Scientist: The target is an RNase A-like domain-containing protein from Serratia.

Target sequence: MHGAKAKEELAARLKSTEHLVRKPNAVSSFSNINLAEASISNALKVNKEWIKLWAAGQPRHNLVIAYDTGKVIGYTLFRGSDKLVNATKVKVVLKYETYNGKSYYILTAFPEV

Starting antibody Fv, numbered sequentially along each chain: VH: QVQLVQSGGGVVQPGRSLKLSCLASGYTFTKHKMNWVKQRPGRGLEWIGRIDPKDGETHYNQDFKDRFTISRDKSKNTLYLQMNSLRPEDTAVYYCARLRGAALSDWGQGTLVTVSS VL: DIQMTQSPSTLSASVGDRVTITCKASENIYDYLSWYQQKPGKAPKLLIYGVYYLYTGVPSRFSGSGSGTDFTLTISSLQPDDFATYYCGQGKSTPYTFGQGTKVEVK

Predicted complex (target, then binder):
């Protein structure tokens, strides 16, 4: 599922935010759940030392990490554009707090150009 | 108590070569990527490149790739910078530094290289 | 390559002053931003990693803020030990790059 249908869904998401004071300039979606899971897992692996250093300080801010997979994992639609832009990067936001014996968890993740 | 102890600097003529050393201690040498950084007198910091001590894989700043080579000896916990075809603009202090995630967490004391006719 | 631009280049301050140094990246570097302190004749030393986090042994008067492309180092009450040159550096992608530096000197 991609192309015209994905563009319509992303355009609807952009339109739904049109009246917000701090409206987003872009929206994005992973191509499928397997690519989302694989890209997020790889982002965690390559940033393992960074995450360890961050978590050791009991941080009061989220950690934003990224990984360029080198392949298309999703699509971005920019406000004012009618073309999907291929996304090869995954952005992952980690939140620090104790949760079922863990010191952090994934707050959100999405593809980026 | 991570320590990076540098050696191998000096005064050389243009066109000559020089090999710098950085002896690491206080951590497992093969678990952290290592970097070289250049600082010209009174100037800022310029990254030269890094090496993964485990397998020897390197990445370079394009400005240095053709003349500078980073290597290591795992049995000696030592990082090297081979500098060839030296020019007057290579006159600088050279630092080795340990990478932790995305930060250069530990630095050697620096080695002065002077390239002068 | 990601350019890192600091301002100001030089800053005169007195003990007790609040000091603010800014750093701008030419593209989004997420949280891969660190701050370094360097005194004359010495190696740089890591102050702050991940935009916000004090490295071991760094006094709490140092703090970092920002996101994406715009970052700030703040010294809440300048001490004699804080007269030095400060650099921001990005570790998002190679080549790793640094700001030009900000020299904090006695007023």
């Amino acid at each position: 599922m991609h192309g015209a249908k994905a563009k319509e869904e992303l355009a609807a998401r952009l339109k739904s935010t049109e009246h917000l004071v701090r409206k987003p300039n872009a929206v994005s979606s992973f191509s499928n759940i397997n690519l989302a899971e694989a890209s997020i897992s790889n982002a965690l692996k390559v940033n393992k030392e960074w995450i360890k250093l961050w978590a050791a300080g009991q941080p009061r801010h989220n950690l934003v990490i990224a990984y360029d997979t080198g392949k298309v994992i999703g699509y971005t639609l920019f406000r004012g554009s009618d073309k999907l832009v291929n996304a090869t990067k995954v952005k992952v936001v980690l939140k620090y707090e104790t949760y079922n014996g863990k010191s952090y968890y994934i707050l959100t993740a999405f593809p980026e150009v | 108590q991570v320590q990076l102890v540098q050696s191998g600097g000096g005064v050389v003529q243009p066109g000559r070569s020089l090999k710098l050393s950085c002896l690491a201690s206080g951590y497992t040498f093969t678990k952290h990527k290592m970097n070289w950084v250049k600082q010209r007198p009174g100037r800022g910091l310029e990254w030269i490149g890094r090496i993964d001590p485990k397998d020897g894989e390197t990445h370079y700043n394009q400005d240095f790739k053709d003349r500078f080579t980073i290597s290591r000896d795992k049995s000696k916990n030592t990082l090297y910078l081979q500098m060839n075809s030296l020019r007057p603009e290579d006159t600088a202090v050279y630092y080795c530094a340990r990478l932790r995630g995305a930060a250069l967490s530990d630095w050697g004391q620096g080695t002065l290289v002077t390239v002068s006719s | 390559d990601i350019q890192m631009t600091q301002s100001p280049s030089t800053l005169s301050a007195s003990v007790g002053d609040r000091v603010t140094i800014t750093c701008k990246a030419s593209e989004n570097i997420y949280d891969y931003l660190s701050w370094y302190q360097q005194k004359p004749g010495k190696a740089p030393k890591l102050l702050i990693y991940g935009v916000y986090y004090l490295y071991t042994g760094v006094p709490s008067r140092f703090s970092g803020s920002g996101s994406g492309t715009d970052f700030t180092l703040t010294i809440s009450s300048l001490q004699p030990d804080d007269f030095a040159t400060y650099y921001c550096g990005q570790g998002k992608s190679t080549p790793y790059t640094f700001g030009q530096g900000t020299k904090v000197e006695v007023k």

All structures and binding outcomes here are computed, not measured.

In the first trial, is VH R100S/A102Y a tighter or a looser binder than the starting design?

Colleague: Much looser, by prediction. In CDR-H3, R100 rests against L53 and A102 against W50, both on a target helix. The variant has no reliable pose. Serine may be too short, or tyrosine too bulky, but the pair cannot be separated.

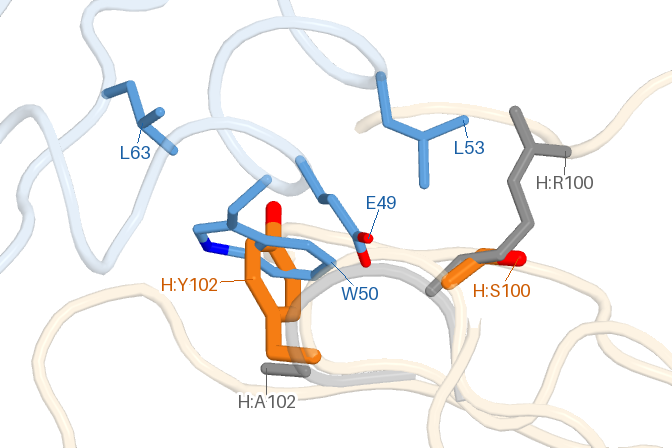
VH R100S/A102Y overlaid on the earlier pose near target W50 and L53, with old side chains gray, new ones orange and target residues blue. The close-ups each come from a single predicted structure, whose polar contacts are dashed; some don't hold up in repeat predictions, and the text doesn't count them.

Scientist: How does VL G91M affect recognition of the target?

Colleague: Predicted recognition suffers badly. G91, in CDR-L3, has no steady target contact, so contacts don't explain why the pose becomes uncertain. The loop may need glycine's small size or flexibility.

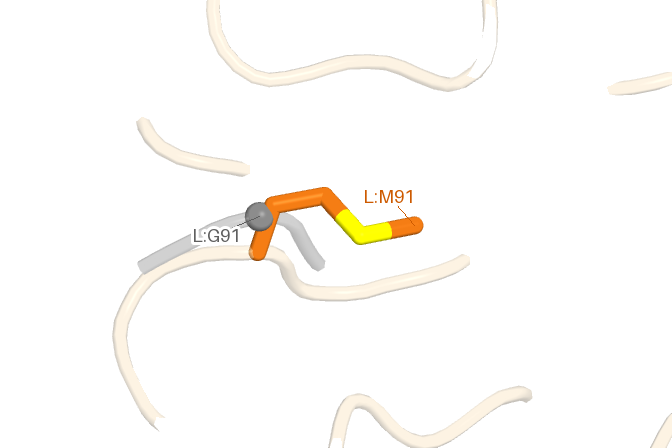
VL G91M, with no target residue close enough to draw.

Scientist: Should I prioritize VH L99K?

Colleague: No, predicted binding falls sharply, and the pose is unreliable. L99, in CDR-H3, makes no lasting contact with the target either. Perhaps it supports the loop from a place that tolerates charge poorly.

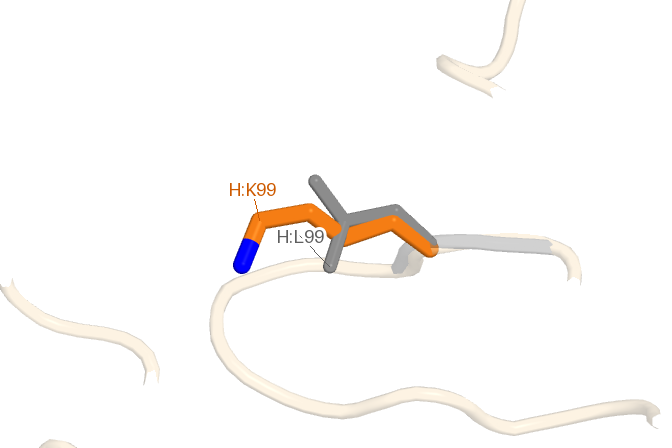
VH L99K overlaid on the earlier pose, with no target residue close enough to draw.

Scientist: What does VL Y49N do to target engagement?

Colleague: Engagement is probably far weaker. This framework tyrosine lies against target W50 and L53 and hydrogen-bonds to the L53 backbone. Asparagine gives no dependable pose, plausibly because it lacks both the ring to cover those hydrophobic residues and the reach for that bond.

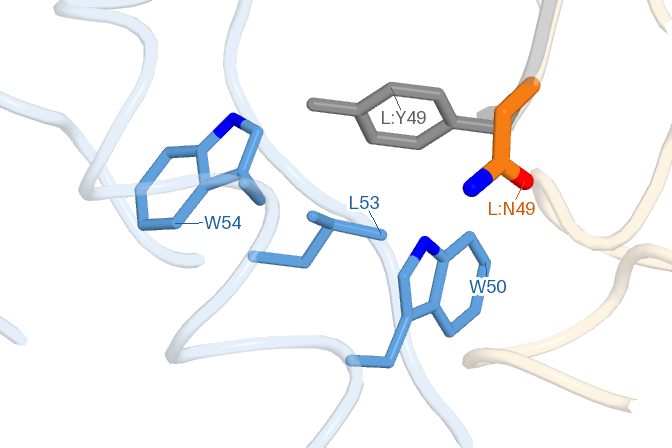
VL Y49N near target W50, L53 and W54.

Scientist: Would VH L99Y bind any differently from the best design so far?

Colleague: Yes, far more weakly in the prediction, with no settled pose. Again there is no steady target contact to lose. Since an uncharged ring fares as poorly as lysine, leucine's shape may be what CDR-H3 needs.

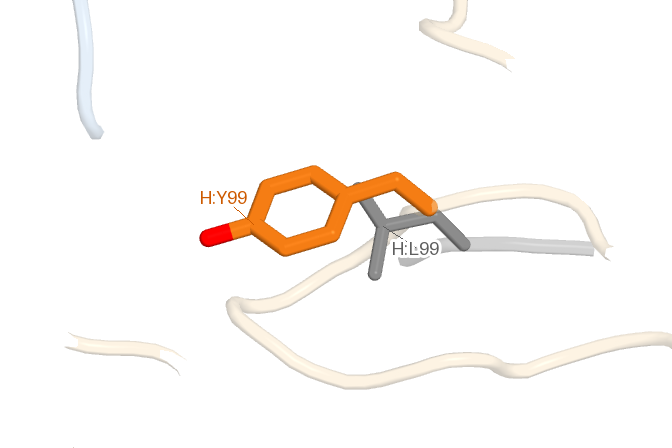
VH L99Y, with no target residue close enough to draw.

Scientist: Is VL Y30W likely to harm binding?

Colleague: Yes, it is predicted to be very harmful. Y30, in CDR-L1, sits against the target's strand residues V64, A66 and K91 and hydrogen-bonds to E112. With tryptophan the pose is uncertain. It is still aromatic, but is larger and has no hydroxyl, so it may fit this spot poorly.

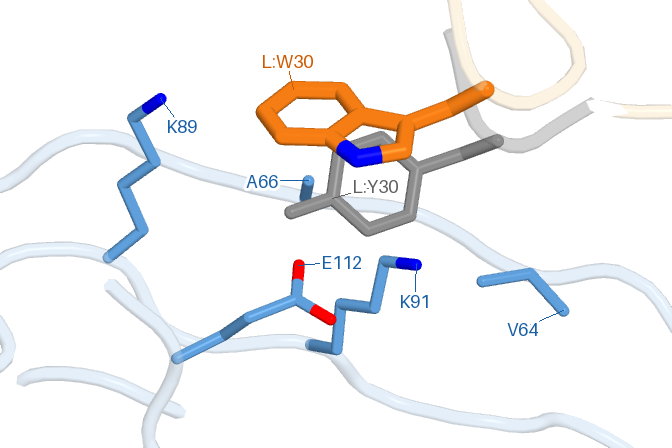
VL Y30W near target V64, A66, K91 and E112.

Scientist: Is VH G101I/VL Y32W tighter or looser than the best design so far?

Colleague: Far looser, as modelled, with no trustworthy pose. G101, in CDR-H3, only grazes target E49 and W50. Y32, in CDR-L1, nestles against target N47, W50 and I65 and hydrogen-bonds to N47 and the A66 backbone. Either larger residue could crowd the helix, and tryptophan may also forfeit those bonds.

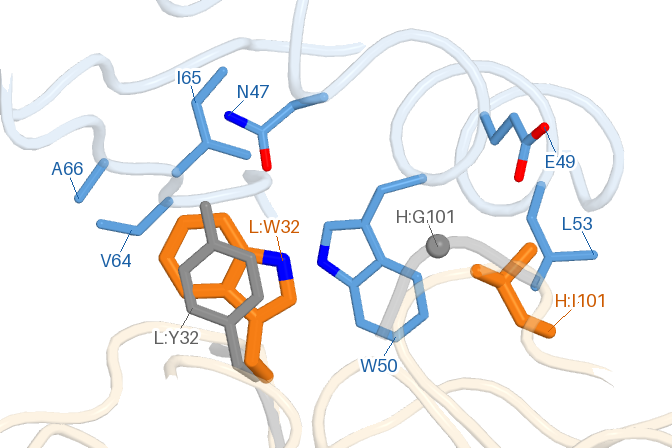
VH G101I/VL Y32W overlaid on the earlier pose near target N47, E49, W50, I65 and A66.

Scientist: Can you help me understand the effect of VH A102P/VL Y52F on recognition?

Colleague: Predicted recognition improves, making this the best design so far. Proline keeps alanine's contact with target W50, and phenylalanine, in CDR-L2, keeps tyrosine's with target H61, suggesting that the hydroxyl is dispensable. VH H32 gains a hydrogen bond to target E49, and VL D31 now meets W50. Meanwhile VH R100, VH A103 and VL Y32 lose their packing with target L53, W50 and N47, respectively. Neither substitution can take the credit alone.

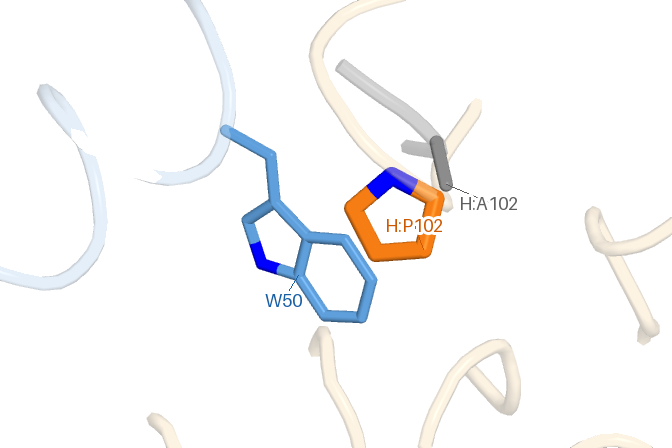
VH A102P beside target W50.

Scientist: Should I prioritize VH P102A/VL Y53S on that background?

Colleague: Yes, predicted binding rises. The restored alanine still touches target W50. Y53, in CDR-L2, lies against target W54, P59 and H61 and hydrogen-bonds to W54 and the H61 backbone, whereas serine only brushes W54 and P59. However, VH R100 and A103 regain their contacts, and VL D31 leaves W50 and forms a backbone-to-backbone hydrogen bond with target V64. The binder may seat better overall, though the cause isn't isolated. We carry forward VL Y52F/Y53S, with VH back to its starting sequence.

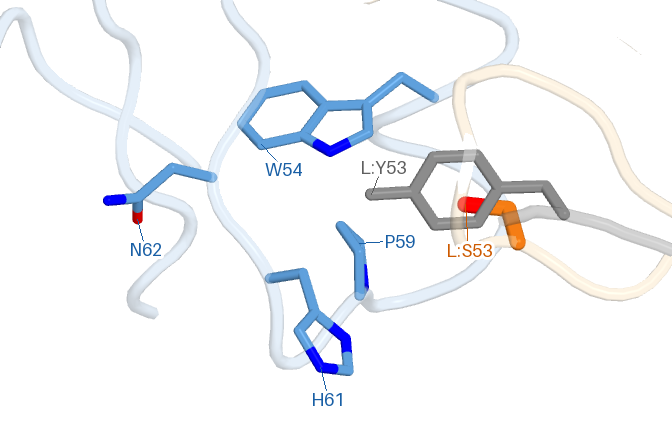
VL Y53S near target W54, P59 and H61.

Scientist: What do you predict for engagement with VL D31S?

Colleague: Probably stronger engagement, so it joins the best design so far. In CDR-L1, serine keeps aspartate's packing against target V64 and its hydrogen bonds to that backbone, and adds contact with target L63. A small, neutral hydroxyl likely suits this hydrophobic stretch of strand better than a charge, which is costly to shield from water.

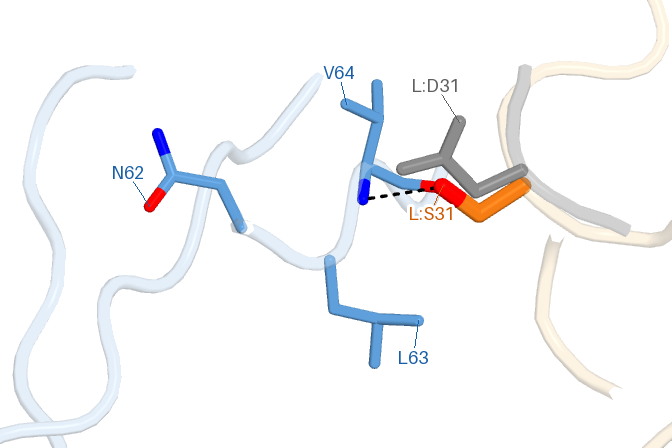
VL D31S near target N62, L63 and V64.

Scientist: Would VH G101E/VL Y49S change how it binds?

Colleague: Yes, it is expected to bind much more weakly, and its pose is unresolved. Serine removes the ring that covers target W50 and L53, while glutamate puts a negative charge near target E49, where glycine hardly makes contact. Either or both could be responsible.

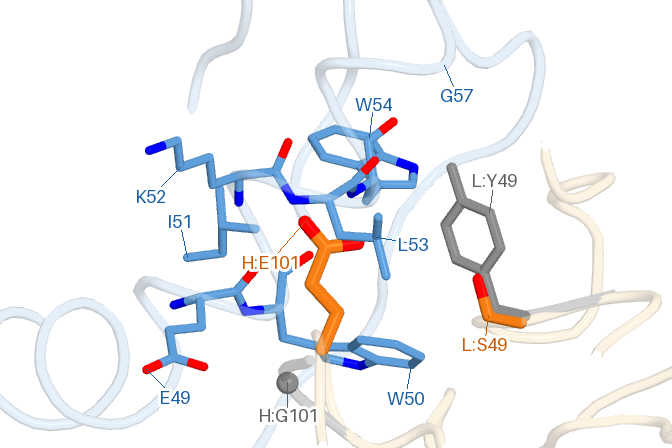
VH G101E/VL Y49S overlaid on the earlier pose near target E49, W50 and L53.

Scientist: Is VL Y30N likely to be harmful?

Colleague: Yes, severely, according to the prediction. Asparagine still touches target V64 and hydrogen-bonds to K91, but loses tyrosine's packing against A66 and K91 and its bond to E112. Together with the tryptophan result, this suggests the site wants both tyrosine's ring and its hydroxyl.

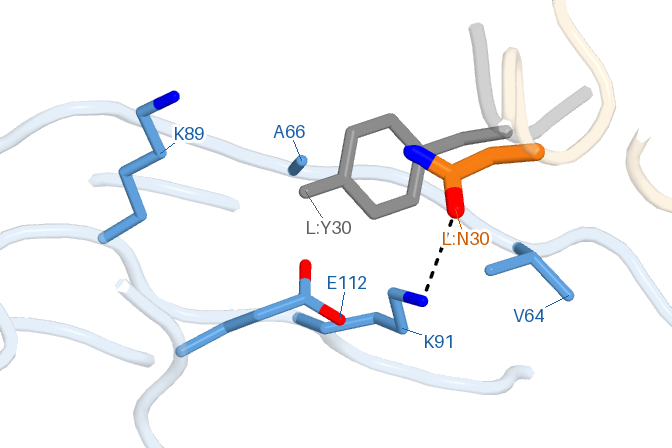
VL Y30N near target V64, A66, K91 and E112.

Scientist: Does VH K31H/A103I bind more tightly or more loosely than the best design so far?

Colleague: More loosely, by prediction. Position 31, in CDR-H1, has no steady target contact with either residue. In CDR-H3, isoleucine keeps alanine's contact with target W50 and also reaches L53, while VH H32 and the VH G101 backbone gain hydrogen bonds to target E49. These added contacts don't explain the decline, and either substitution could cause it.

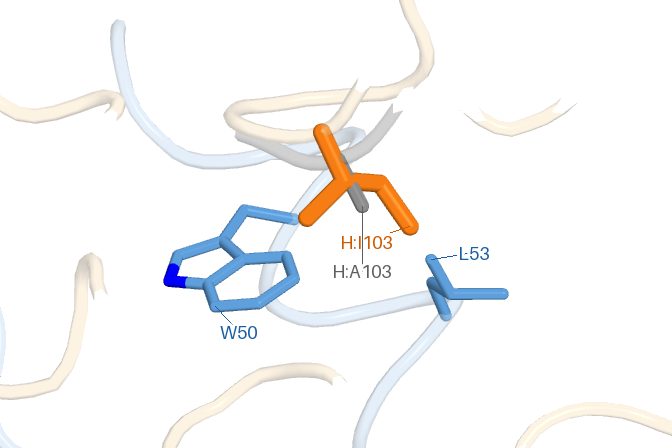
VH A103I near target W50 and L53.

Scientist: How is recognition affected by VH R100Q/VL F52Y?

Colleague: Predicted recognition is essentially the same, so the best design so far stays. Glutamine rests against target L53 as arginine does, and tyrosine meets target H61 as phenylalanine does. The VH H32 and G101 bonds to target E49 appear again, without net benefit. Unless the substitutions offset each other, position 100 needs no charge and position 52 accepts either ring.

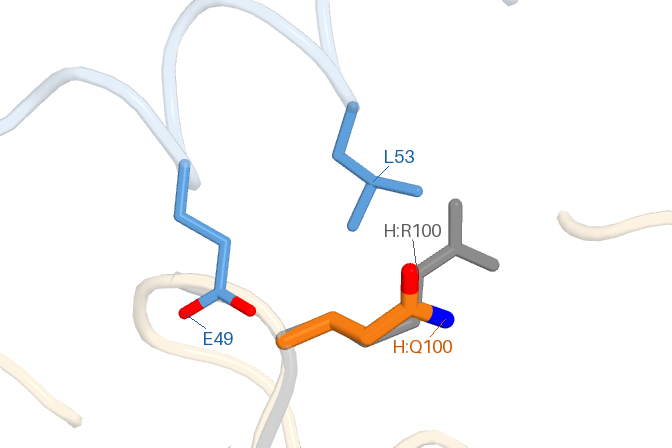
VH R100Q near target E49 and L53.

Scientist: Should I prioritize VL Y49D?

Colleague: No, predicted binding drops steeply, with no credible pose. Aspartate puts a short, charged group where tyrosine covers target W50 and L53 and bonds to the L53 backbone. Every small polar replacement tried here fares badly, which points to a need for the ring.

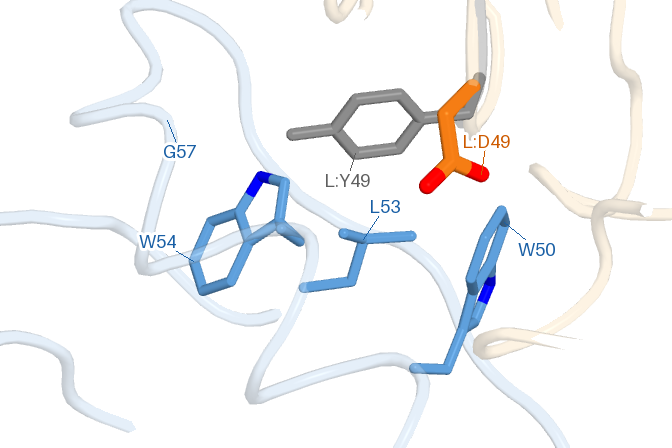
VL Y49D overlaid on the earlier pose near target W50, L53 and W54.

Scientist: What happens to engagement with VL S31G/F52L?

Colleague: It is probably much weaker, and the binder cannot be placed with confidence. Glycine removes the side chain that lies along target L63 and V64 and may loosen CDR-L1. Leucine removes the flat ring beside target H61. Their shares of the loss are unknown.

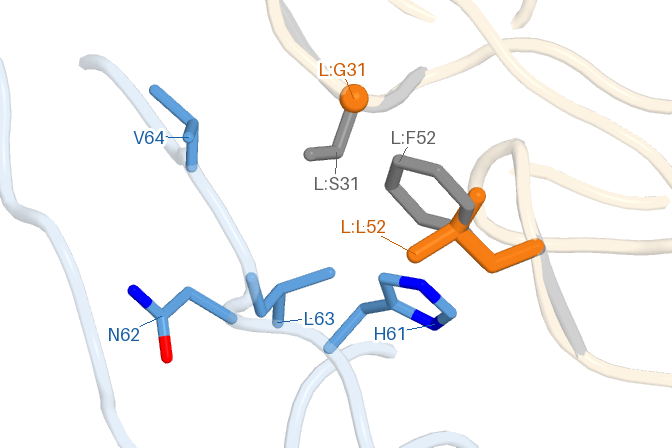
VL S31G/F52L overlaid on the earlier pose near target H61, L63 and V64.

Scientist: Which design is best overall?

Colleague: The one carrying VL D31S/Y52F/Y53S, with VH unchanged. It is predicted to bind far better than the start, with a confidently modelled interface.

Its sequence is: VH: QVQLVQSGGGVVQPGRSLKLSCLASGYTFTKHKMNWVKQRPGRGLEWIGRIDPKDGETHYNQDFKDRFTISRDKSKNTLYLQMNSLRPEDTAVYYCARLRGAALSDWGQGTLVTVSS VL: DIQMTQSPSTLSASVGDRVTITCKASENIYSYLSWYQQKPGKAPKLLIYGVFSLYTGVPSRFSGSGSGTDFTLTISSLQPDDFATYYCGQGKSTPYTFGQGTKVEVK

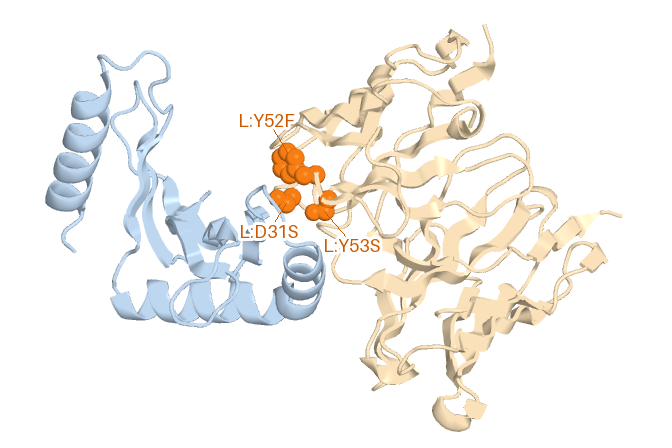
The final complex, with the target pale blue, the binder pale orange and side chains that differ from the start as orange spheres.

Scientist: So what does this target want from a binder?

Colleague: The predictions favor tyrosines at VL 49, against the target helix at W50 and L53, at VL 30, across the strands to E112, and at VL 32, between helix and strand, though that one is only changed in a pair. They favor a small, neutral serine at VL 31, along target L63 and V64. Evidence from paired substitutions supports an aromatic ring at VL 52 beside target H61, serine at VL 53, a long side chain at VH 100 against target L53, and compact residues at VH 101 to 103 near target W50.

They argue against shrinking or enlarging those tyrosines, and against replacing VH L99 or VL G91, even though neither steadily touches the target. Extra contacts alone, including hydrogen bonds to target E49, are no assurance of better predicted binding.